Changing a minibinder against a Chloroflexota response regulator

The target was a DNA-binding response regulator from a Chloroflexota bacterium.

Target sequence: MNPSSILLVEDHAGFAKALLNMLNHNPRLNVVAVAETAEQALEQLREMKVDLVLVDFSLPDMTGLNLLERLRDEHPRLQCAILSGYLLPQHAQRALEVGARGYLIKDNPAGILTGIERILKGEIYISDELRDAGFSGPIGGLT

Starting binder sequence: SVEEELDELEGMSADEIREFIRTRAASREGMRRYVYALIIYAEMLAARGKGSAALVELLKELVRQ

Predicted complex (target, then binder):
């Protein structure tokens, strides 16, 4: 079975490299490109197809939520997830409302791997930590 | 490199790690992103029996404060 392709949208080179290395250690995954800005991600997606886009919540040119809105409009079948350093239920709820399939926490690499695998199986992933912090939004509320 | 810095951190106390990171980051957000990278590499090393679960937990506590 061919590995699932990932576009990573992350402006911090050290974190992007670390995350790319971890994900590519998994033979079922392949990070095919890293975009440092939302506009670079949009440009790359005009020329390639990927199975999943991982979007940092904070990008230098727009918020990750703004990028998700653009991707929903321009690539409506593309699966996306937010990467965030913060356990903020309101941000996770907004991400789901604009089409994200998950909200992944940067300080939990194992949870990132689990979340990606579940999203690629067609599930919506919200971590137990986020639910413990007060997230109560509907799973699959983007149907 | 982040791997070289993990080797340096493996003997430090929590207070020593806080100071090490504080002197190397220009901002609080820069510090957080740097620690996220450290957590990834520390977990990868721990999975191969070469790192310390204690170091992973200390790094996570630094970004959760």
């Amino acid at each position: 079975m061919n590995p699932s392709s990932i576009l990573l949208v992350e402006d911090h080179a050290g974190f992007a490299k670390a995350l790319l290395n971890m994900l590519n250690h998994n033979p079922r995954l392949n990070v095919v490109a890293v975009a440092e800005t939302a506009e670079q991600a949009l440009e790359q997606l005009r020329e390639m197809k990927v199975d999943l886009v991982l979007v940092d919540f904070s990008l230098p040119d727009m918020t990750g939520l703004n990028l998700l809105e653009r991707l929903r409009d321009e690539h409506p079948r593309l699966q996306c997830a937010i990467l965030s350093g913060y356990l903020l239920p309101q941000h996770a709820q907004r991400a789901l409302e604009v089409g994200a399939r998950g909200y992944l926490i940067k300080d939990n690499p194992a949870g990132i791997l689990t979340g990606i695998e579940r999203i690629l199986k067609g599930e919506i992933y919200i971590s137990d930590e986020l639910r413990d912090a007060g997230f109560s939004g509907p799973i699959g509320g983007l149907t | 490199s982040v791997e070289e810095e993990l080797d340096e951190l493996e003997g430090m106390s929590a207070d020593e790690i806080r100071e090490f990171i504080r002197t190397r980051a220009a901002s609080r957000e820069g510090m957080r992103r740097y620690v996220y990278a450290l957590i990834i590499y520390a977990e990868m090393l721990a999975a191969r029996g070469k790192g310390s679960a204690a170091l992973v937990e200390l790094l996570k506590e630094l970004v959760r404060q």

All structures and outcomes here were computed predictions, not laboratory measurements.

Where p.Ile40Ala was made, the binder's predicted affinity fell sharply. Ile40, on the binder's third helix, had nestled among the target's Phe15, Ala18, Leu19, Met22 and Pro109. With alanine, no reliable binding arrangement emerged, probably because a methyl group could not fill this hydrophobic patch. The starting design remained the parent sequence, the best so far and the basis for the next variant.

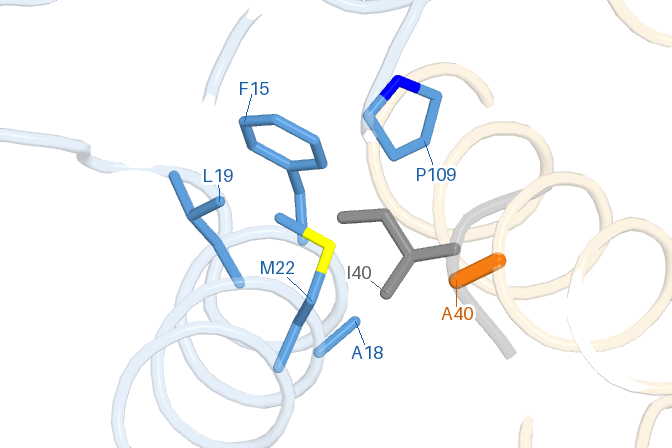
The p.Ile40Ala variant is overlaid on the parent's pose, with the old side chain gray, the new one orange, and target Phe15, Ala18, Leu19, Met22 and Pro109 blue. Throughout, dashed lines are the polar contacts of just the one model drawn; some don't hold up in repeat predictions, and the text doesn't count them.

For the p.Lys60Glu variant, predicted affinity declined steeply. Lys60, on the binder's fourth helix, had only grazed the target's Asp107, yet the variant could not be placed with confidence and was dropped. Bringing a negative charge near that aspartate plausibly turned attraction into repulsion.

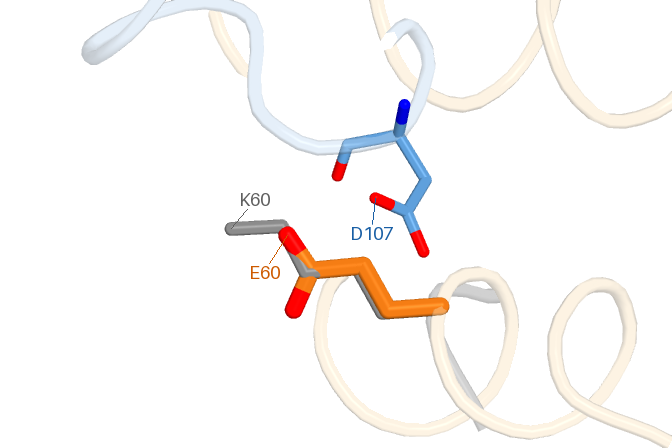
The p.Lys60Glu change is shown beside target Asp107.

Against the target, p.Tyr34Ile + p.Tyr41Lys was predicted to perform on par with the parent sequence, which was retained. Binder Tyr34 had brushed target His12, while binder Tyr41 had rested on target Ala18 and hydrogen-bonded to Asn21. Neither replacement kept a steady contact, suggesting that these third-helix tyrosines contributed little.

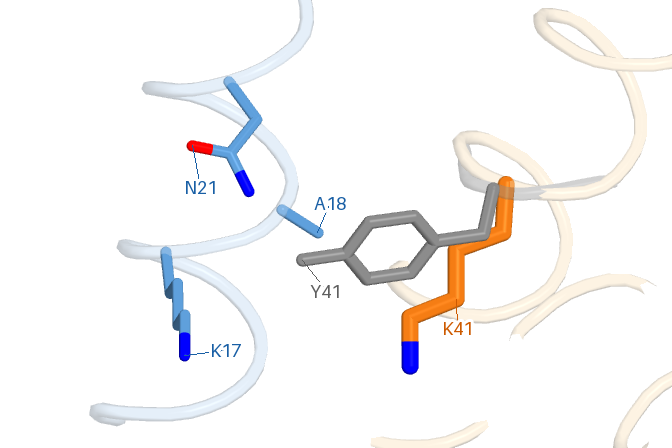
The p.Tyr41Lys change is shown with target Lys17, Ala18 and Asn21.

The p.Tyr36Arg change was likely very detrimental to binding and was discarded. Tyr36, on the binder's third helix, had lain against the target's Phe15, Gly85, Lys106 and Asp107, with a hydrogen bond to the Gly85 backbone. Arginine gave no trustworthy pose. Its flexible, charged side chain was presumably a poor substitute for a ring beside Phe15.

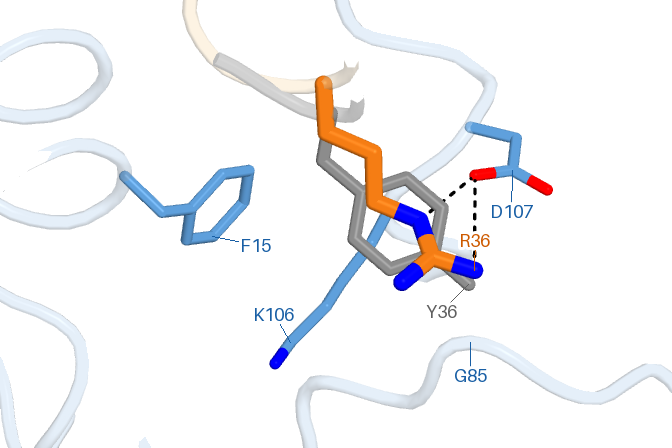
The p.Tyr36Arg change is shown among target Phe15, Gly85, Lys106 and Asp107.

The modelled interface for p.Tyr36Lys was far worse than that of the parent sequence. The tyrosine's packing and hydrogen bond again gave way to an uncertain placement. Like arginine, lysine removed the ring and put a positive charge near target Lys106, and either could have hurt.

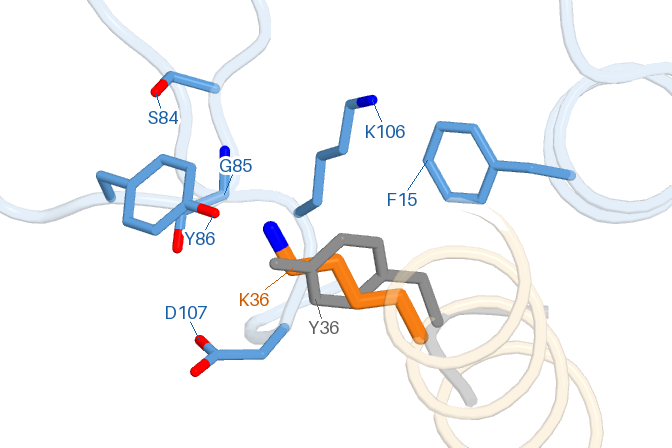
The p.Tyr36Lys variant is overlaid on the parent's pose, near target Phe15, Gly85, Lys106 and Asp107.

Where p.Ala37Pro + p.Val63Met was made, predicted affinity dropped a long way, and no convincing complex formed. Binder Ala37 had lightly touched target Gly14, Phe15 and Ala18, and binder Val63 had leaned on target Asp107. Proline lacks the backbone hydrogen that helical bonding needs and may have distorted the third helix, though its effect was not isolated.

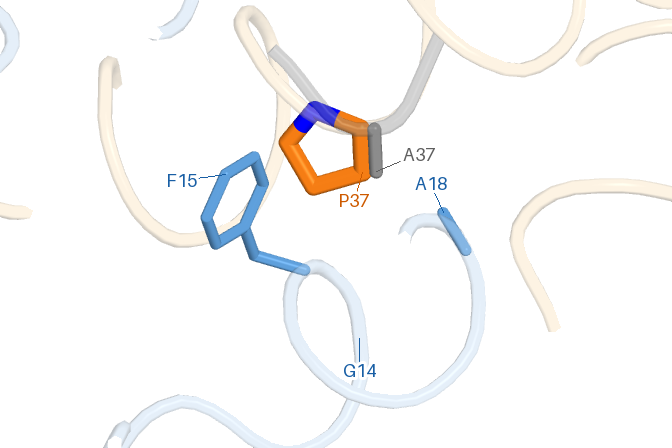
The p.Ala37Pro change is shown with target Gly14, Phe15 and Ala18.

For the p.Ile39Asn variant, computed affinity declined greatly. Binder Ile39 had sat against the target's Asp107 and Pro109, whereas asparagine left the binder without a dependable pose. The two side chains are similar in size, so the likely problem was a polar amide facing the proline's nonpolar ring.

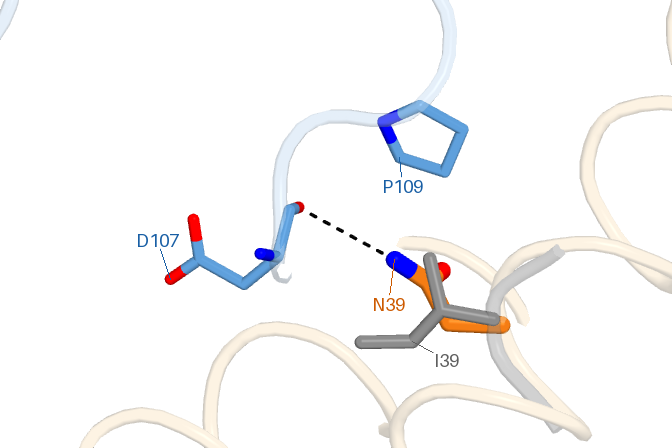
The p.Ile39Asn change is shown beside target Asp107 and Pro109.

The p.Tyr36Met variant was predicted to perform far worse than the parent sequence. No reliable arrangement replaced the tyrosine's fit against target Phe15, Gly85, Lys106 and Asp107. Because methionine is uncharged and hydrophobic, charge alone could not explain the losses at this position. A flat aromatic ring seemed to matter.

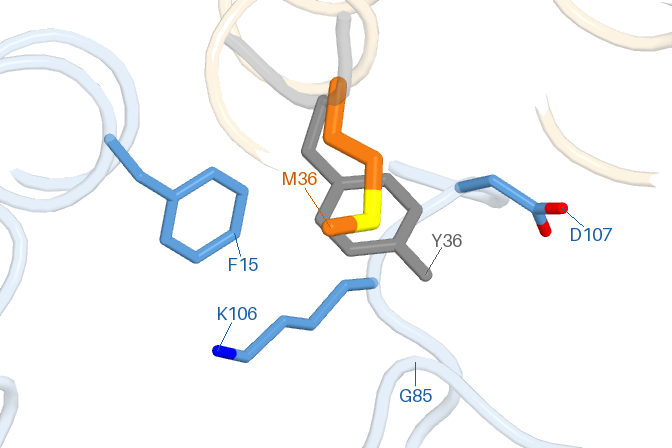
The p.Tyr36Met change is shown among target Phe15, Gly85, Lys106 and Asp107.

Relative to the parent sequence, p.Met44Tyr was predicted to be detrimental to binding and was not kept. Binder Met44 had lain against target Met22, but the tyrosine met target His25 instead. The rigid ring perhaps could not follow the hydrophobic surface as the flexible methionine had.

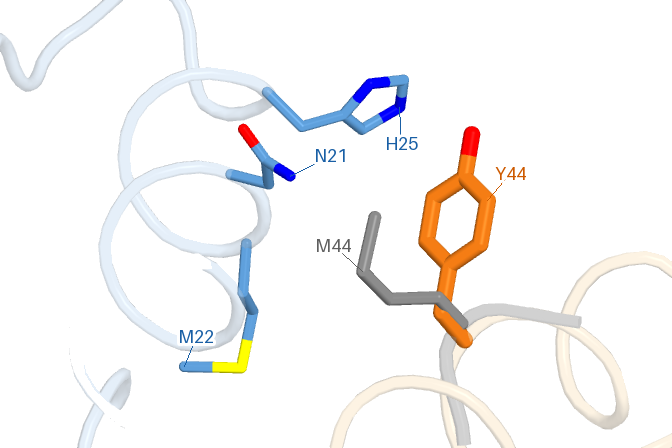
The p.Met44Tyr change is shown with target Asn21, Met22 and His25.

The modelled interface for p.Arg33Lys + p.Tyr36Phe was about equal to that of the parent sequence, which stayed in place. Like the arginine, binder Lys33 formed salt bridges with target Glu10, Asp11 and Asp56, touched His12 and sat near the like-charged Lys106. Binder Phe36 preserved the ring's packing without the hydrogen bond to target Gly85, and binder Val63 lost contact with target Asp107. The ring therefore appeared more important than its hydroxyl.

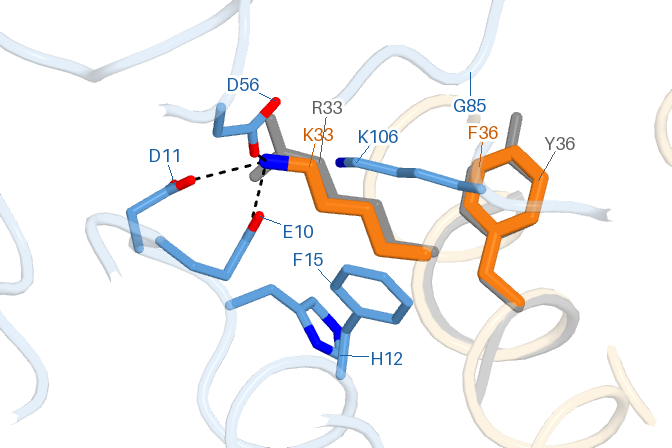
The p.Arg33Lys + p.Tyr36Phe changes are shown with target Glu10, Asp11, His12, Phe15, Asp56, Gly85 and Lys106.

Where p.Tyr36Arg + p.Ile39Gln + p.Arg64Phe was made, predicted affinity plunged and the binder's placement became uncertain. The changes removed the ring beside target Phe15, the nonpolar side chain against Pro109, and the fourth-helix arginine that had formed salt bridges with Asp107 and Glu129. Since p.Tyr36Arg had been very damaging alone, the cost of the others could not be judged.

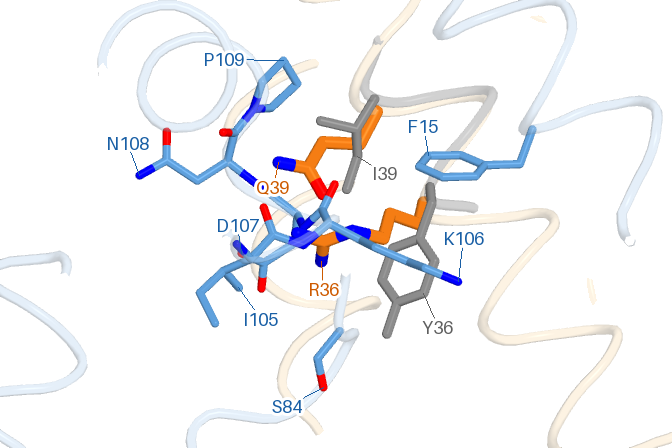
The p.Tyr36Arg + p.Ile39Gln changes are overlaid on the parent's pose, near target Phe15, Lys106, Asp107 and Pro109.

For p.Ile39Met + p.Glu43Arg + p.Met44His, expected affinity declined severely, with no credible pose. Binder Ile39 and Glu43 had both touched target Pro109, and binder Met44 had covered target Met22. Reshaping these contacts with a long cation and a polar ring may have spoiled the fit to a largely nonpolar surface, but no single change could be blamed.

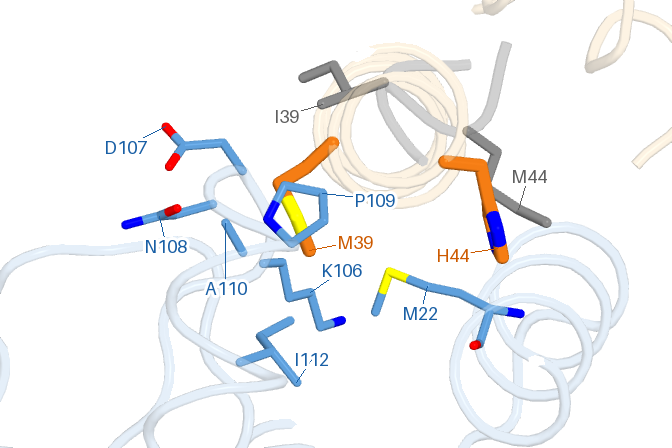
The p.Ile39Met + p.Met44His changes are overlaid on the parent's pose, near target Met22, Asp107 and Pro109.

Against the target, p.Gly30Glu + p.Glu43Tyr was predicted to perform better, and it became the parent sequence. Binder Glu43 had rested only on target Pro109, while Tyr43 also reached Met22, Ala110 and Leu113. Binder position 30 skimmed target His12 both before and after. Elsewhere, binder Met44 gained contact with target Asn21, binder Ile40 lost target Pro109, and binder Arg33 no longer sat close to target Lys106. Wider hydrophobic coverage by the tyrosine was a plausible explanation, although neither change was tested alone.

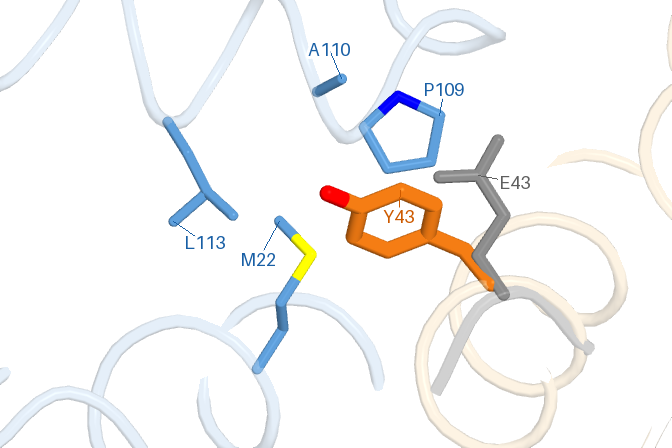
The p.Glu43Tyr change is shown with target Met22, Pro109, Ala110 and Leu113.

Relative to this new parent sequence, p.Arg32Ile + p.Ala37Gln + p.Ile40Phe was predicted to be highly detrimental to binding. Binder Arg32 had lain on target Tyr86 and hydrogen-bonded to it and to the Gly85 backbone; isoleucine made no lasting contact. Binder Gln37 settled against target Gly14, and binder Phe40 added target Pro109 to the isoleucine's partners. However, binder Tyr36 lost its hold on target Gly85, and binder Arg33 its salt bridge with target Asp11. The added packing apparently could not offset the lost polar contacts.

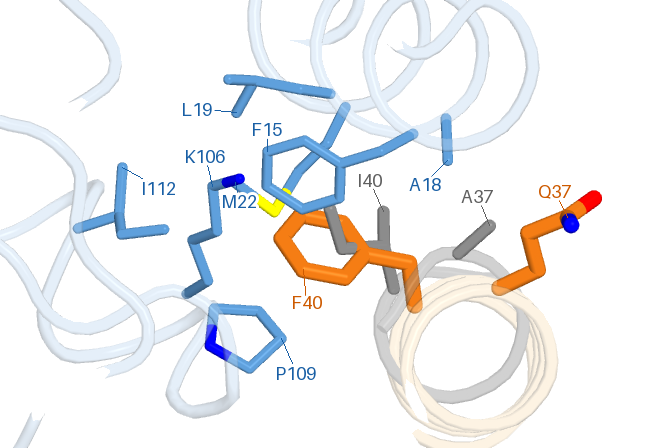
The p.Ala37Gln + p.Ile40Phe changes are shown with target Phe15, Ala18, Leu19, Met22 and Pro109.

The modelled interface for p.Arg33Ser + p.Ala47Arg + p.Lys60Arg was better than that of the parent sequence, and all three changes were carried forward. Binder Lys60 had simply rested on target Asp107. Arg60 lay against target Asp107 and Asn108, hydrogen-bonded to the Asp107 backbone and formed salt bridges with Asp107 and Glu129. Binder Ser33 kept target His12 but gave up the salt bridge to Asp11, while binder Arg47 newly grazed target Leu113. Arginine's broad charged tip can engage several oxygens at once, which may have helped at position 60, but the gain belonged to the set.

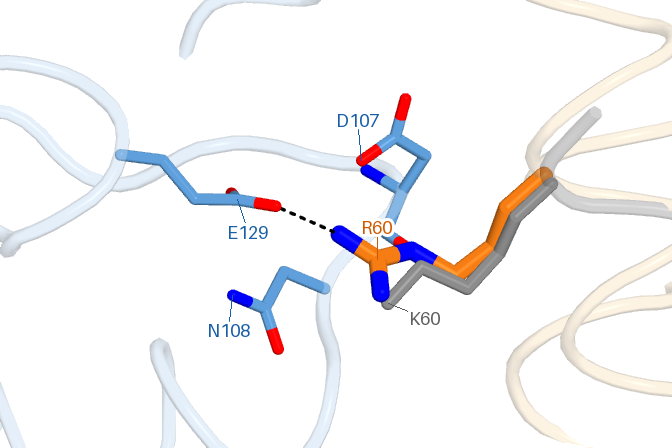
The p.Lys60Arg change is shown with target Asp107, Asn108 and Glu129.

Where p.Glu5Asp was made, predicted affinity climbed, and this variant became the parent sequence. Position 5, on the binder's first helix, made no steady contact with the target as either glutamate or the shorter aspartate. The contacts did not explain the gain.

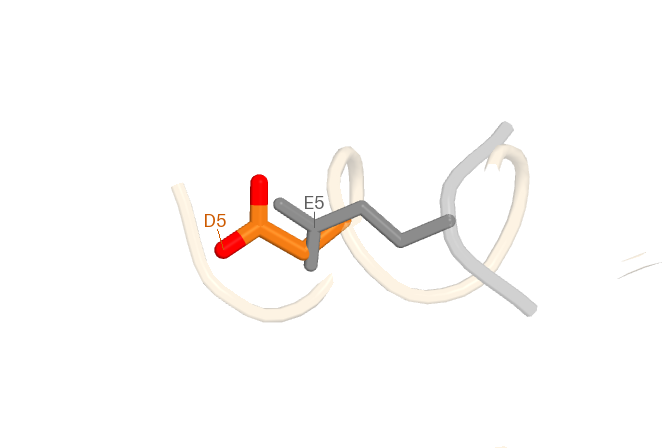
The p.Glu5Asp change is shown, with no target residue near enough to draw.

For p.Tyr34Phe + p.Tyr36Gln + p.Ala46Leu, predicted affinity declined, so the parent sequence stood. Binder Gln36 still touched target Phe15 and Lys106 but lost Gly85 and Asp107, along with the backbone hydrogen bond. Binder position 34 still brushed target His12, and position 46 still had no steady partner. The loss fitted a preference for a ring at position 36, although the other changes may have contributed.

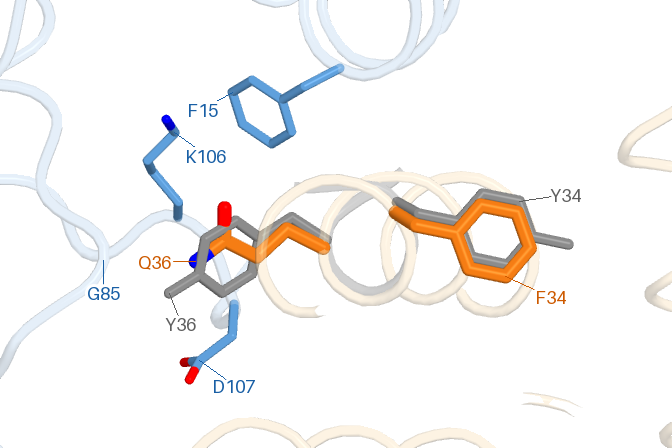
The p.Tyr34Phe + p.Tyr36Gln changes are shown with target Phe15, Gly85, Lys106 and Asp107.

The best design overall carried p.Glu5Asp + p.Gly30Glu + p.Arg33Ser + p.Glu43Tyr + p.Ala47Arg + p.Lys60Arg. It was predicted to be far better than the start, with a confidently modelled interface in which binder Glu30 hydrogen-bonded to target His12.

Final binder sequence: SVEEDLDELEGMSADEIREFIRTRAASREEMRSYVYALIIYAYMLARRGKGSAALVELLRELVRQ

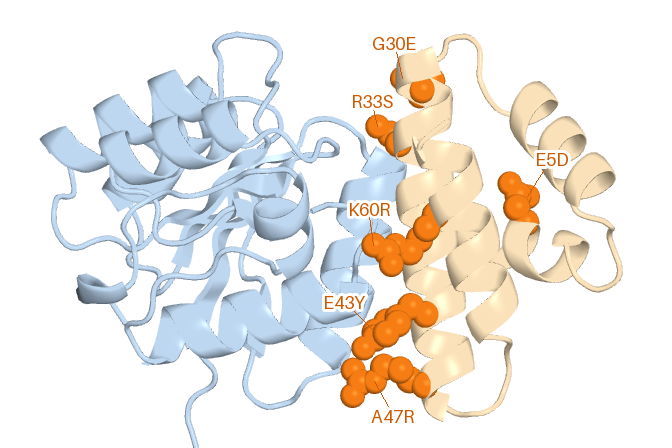
The final complex is shown with the target pale blue, the binder pale orange, and side chains that differ from the start as orange spheres.

Against this target, the predictions favored a hydrophobic face on the binder's third helix: tyrosine or phenylalanine at 36 beside target Phe15, isoleucine at 39 against Pro109, and isoleucine at 40 in the patch around Leu19. Methionine at 44 suited target Met22, and tyrosine at 43, introduced within an improving pair, extended that face toward Leu113. At the edges, the favored design used binder Arg32 to hold target Gly85 and Tyr86, and binder Arg60 and Arg64 to pair with target Asp107 and Glu129. Binder positions 33, 34 and 41 appeared more tolerant.

The predictions argued against removing the ring at binder position 36, making 39 polar, shrinking 40, or placing tyrosine at 44 or a negative charge at 60. Proline within the third helix also looked risky, though it was only tried alongside another change.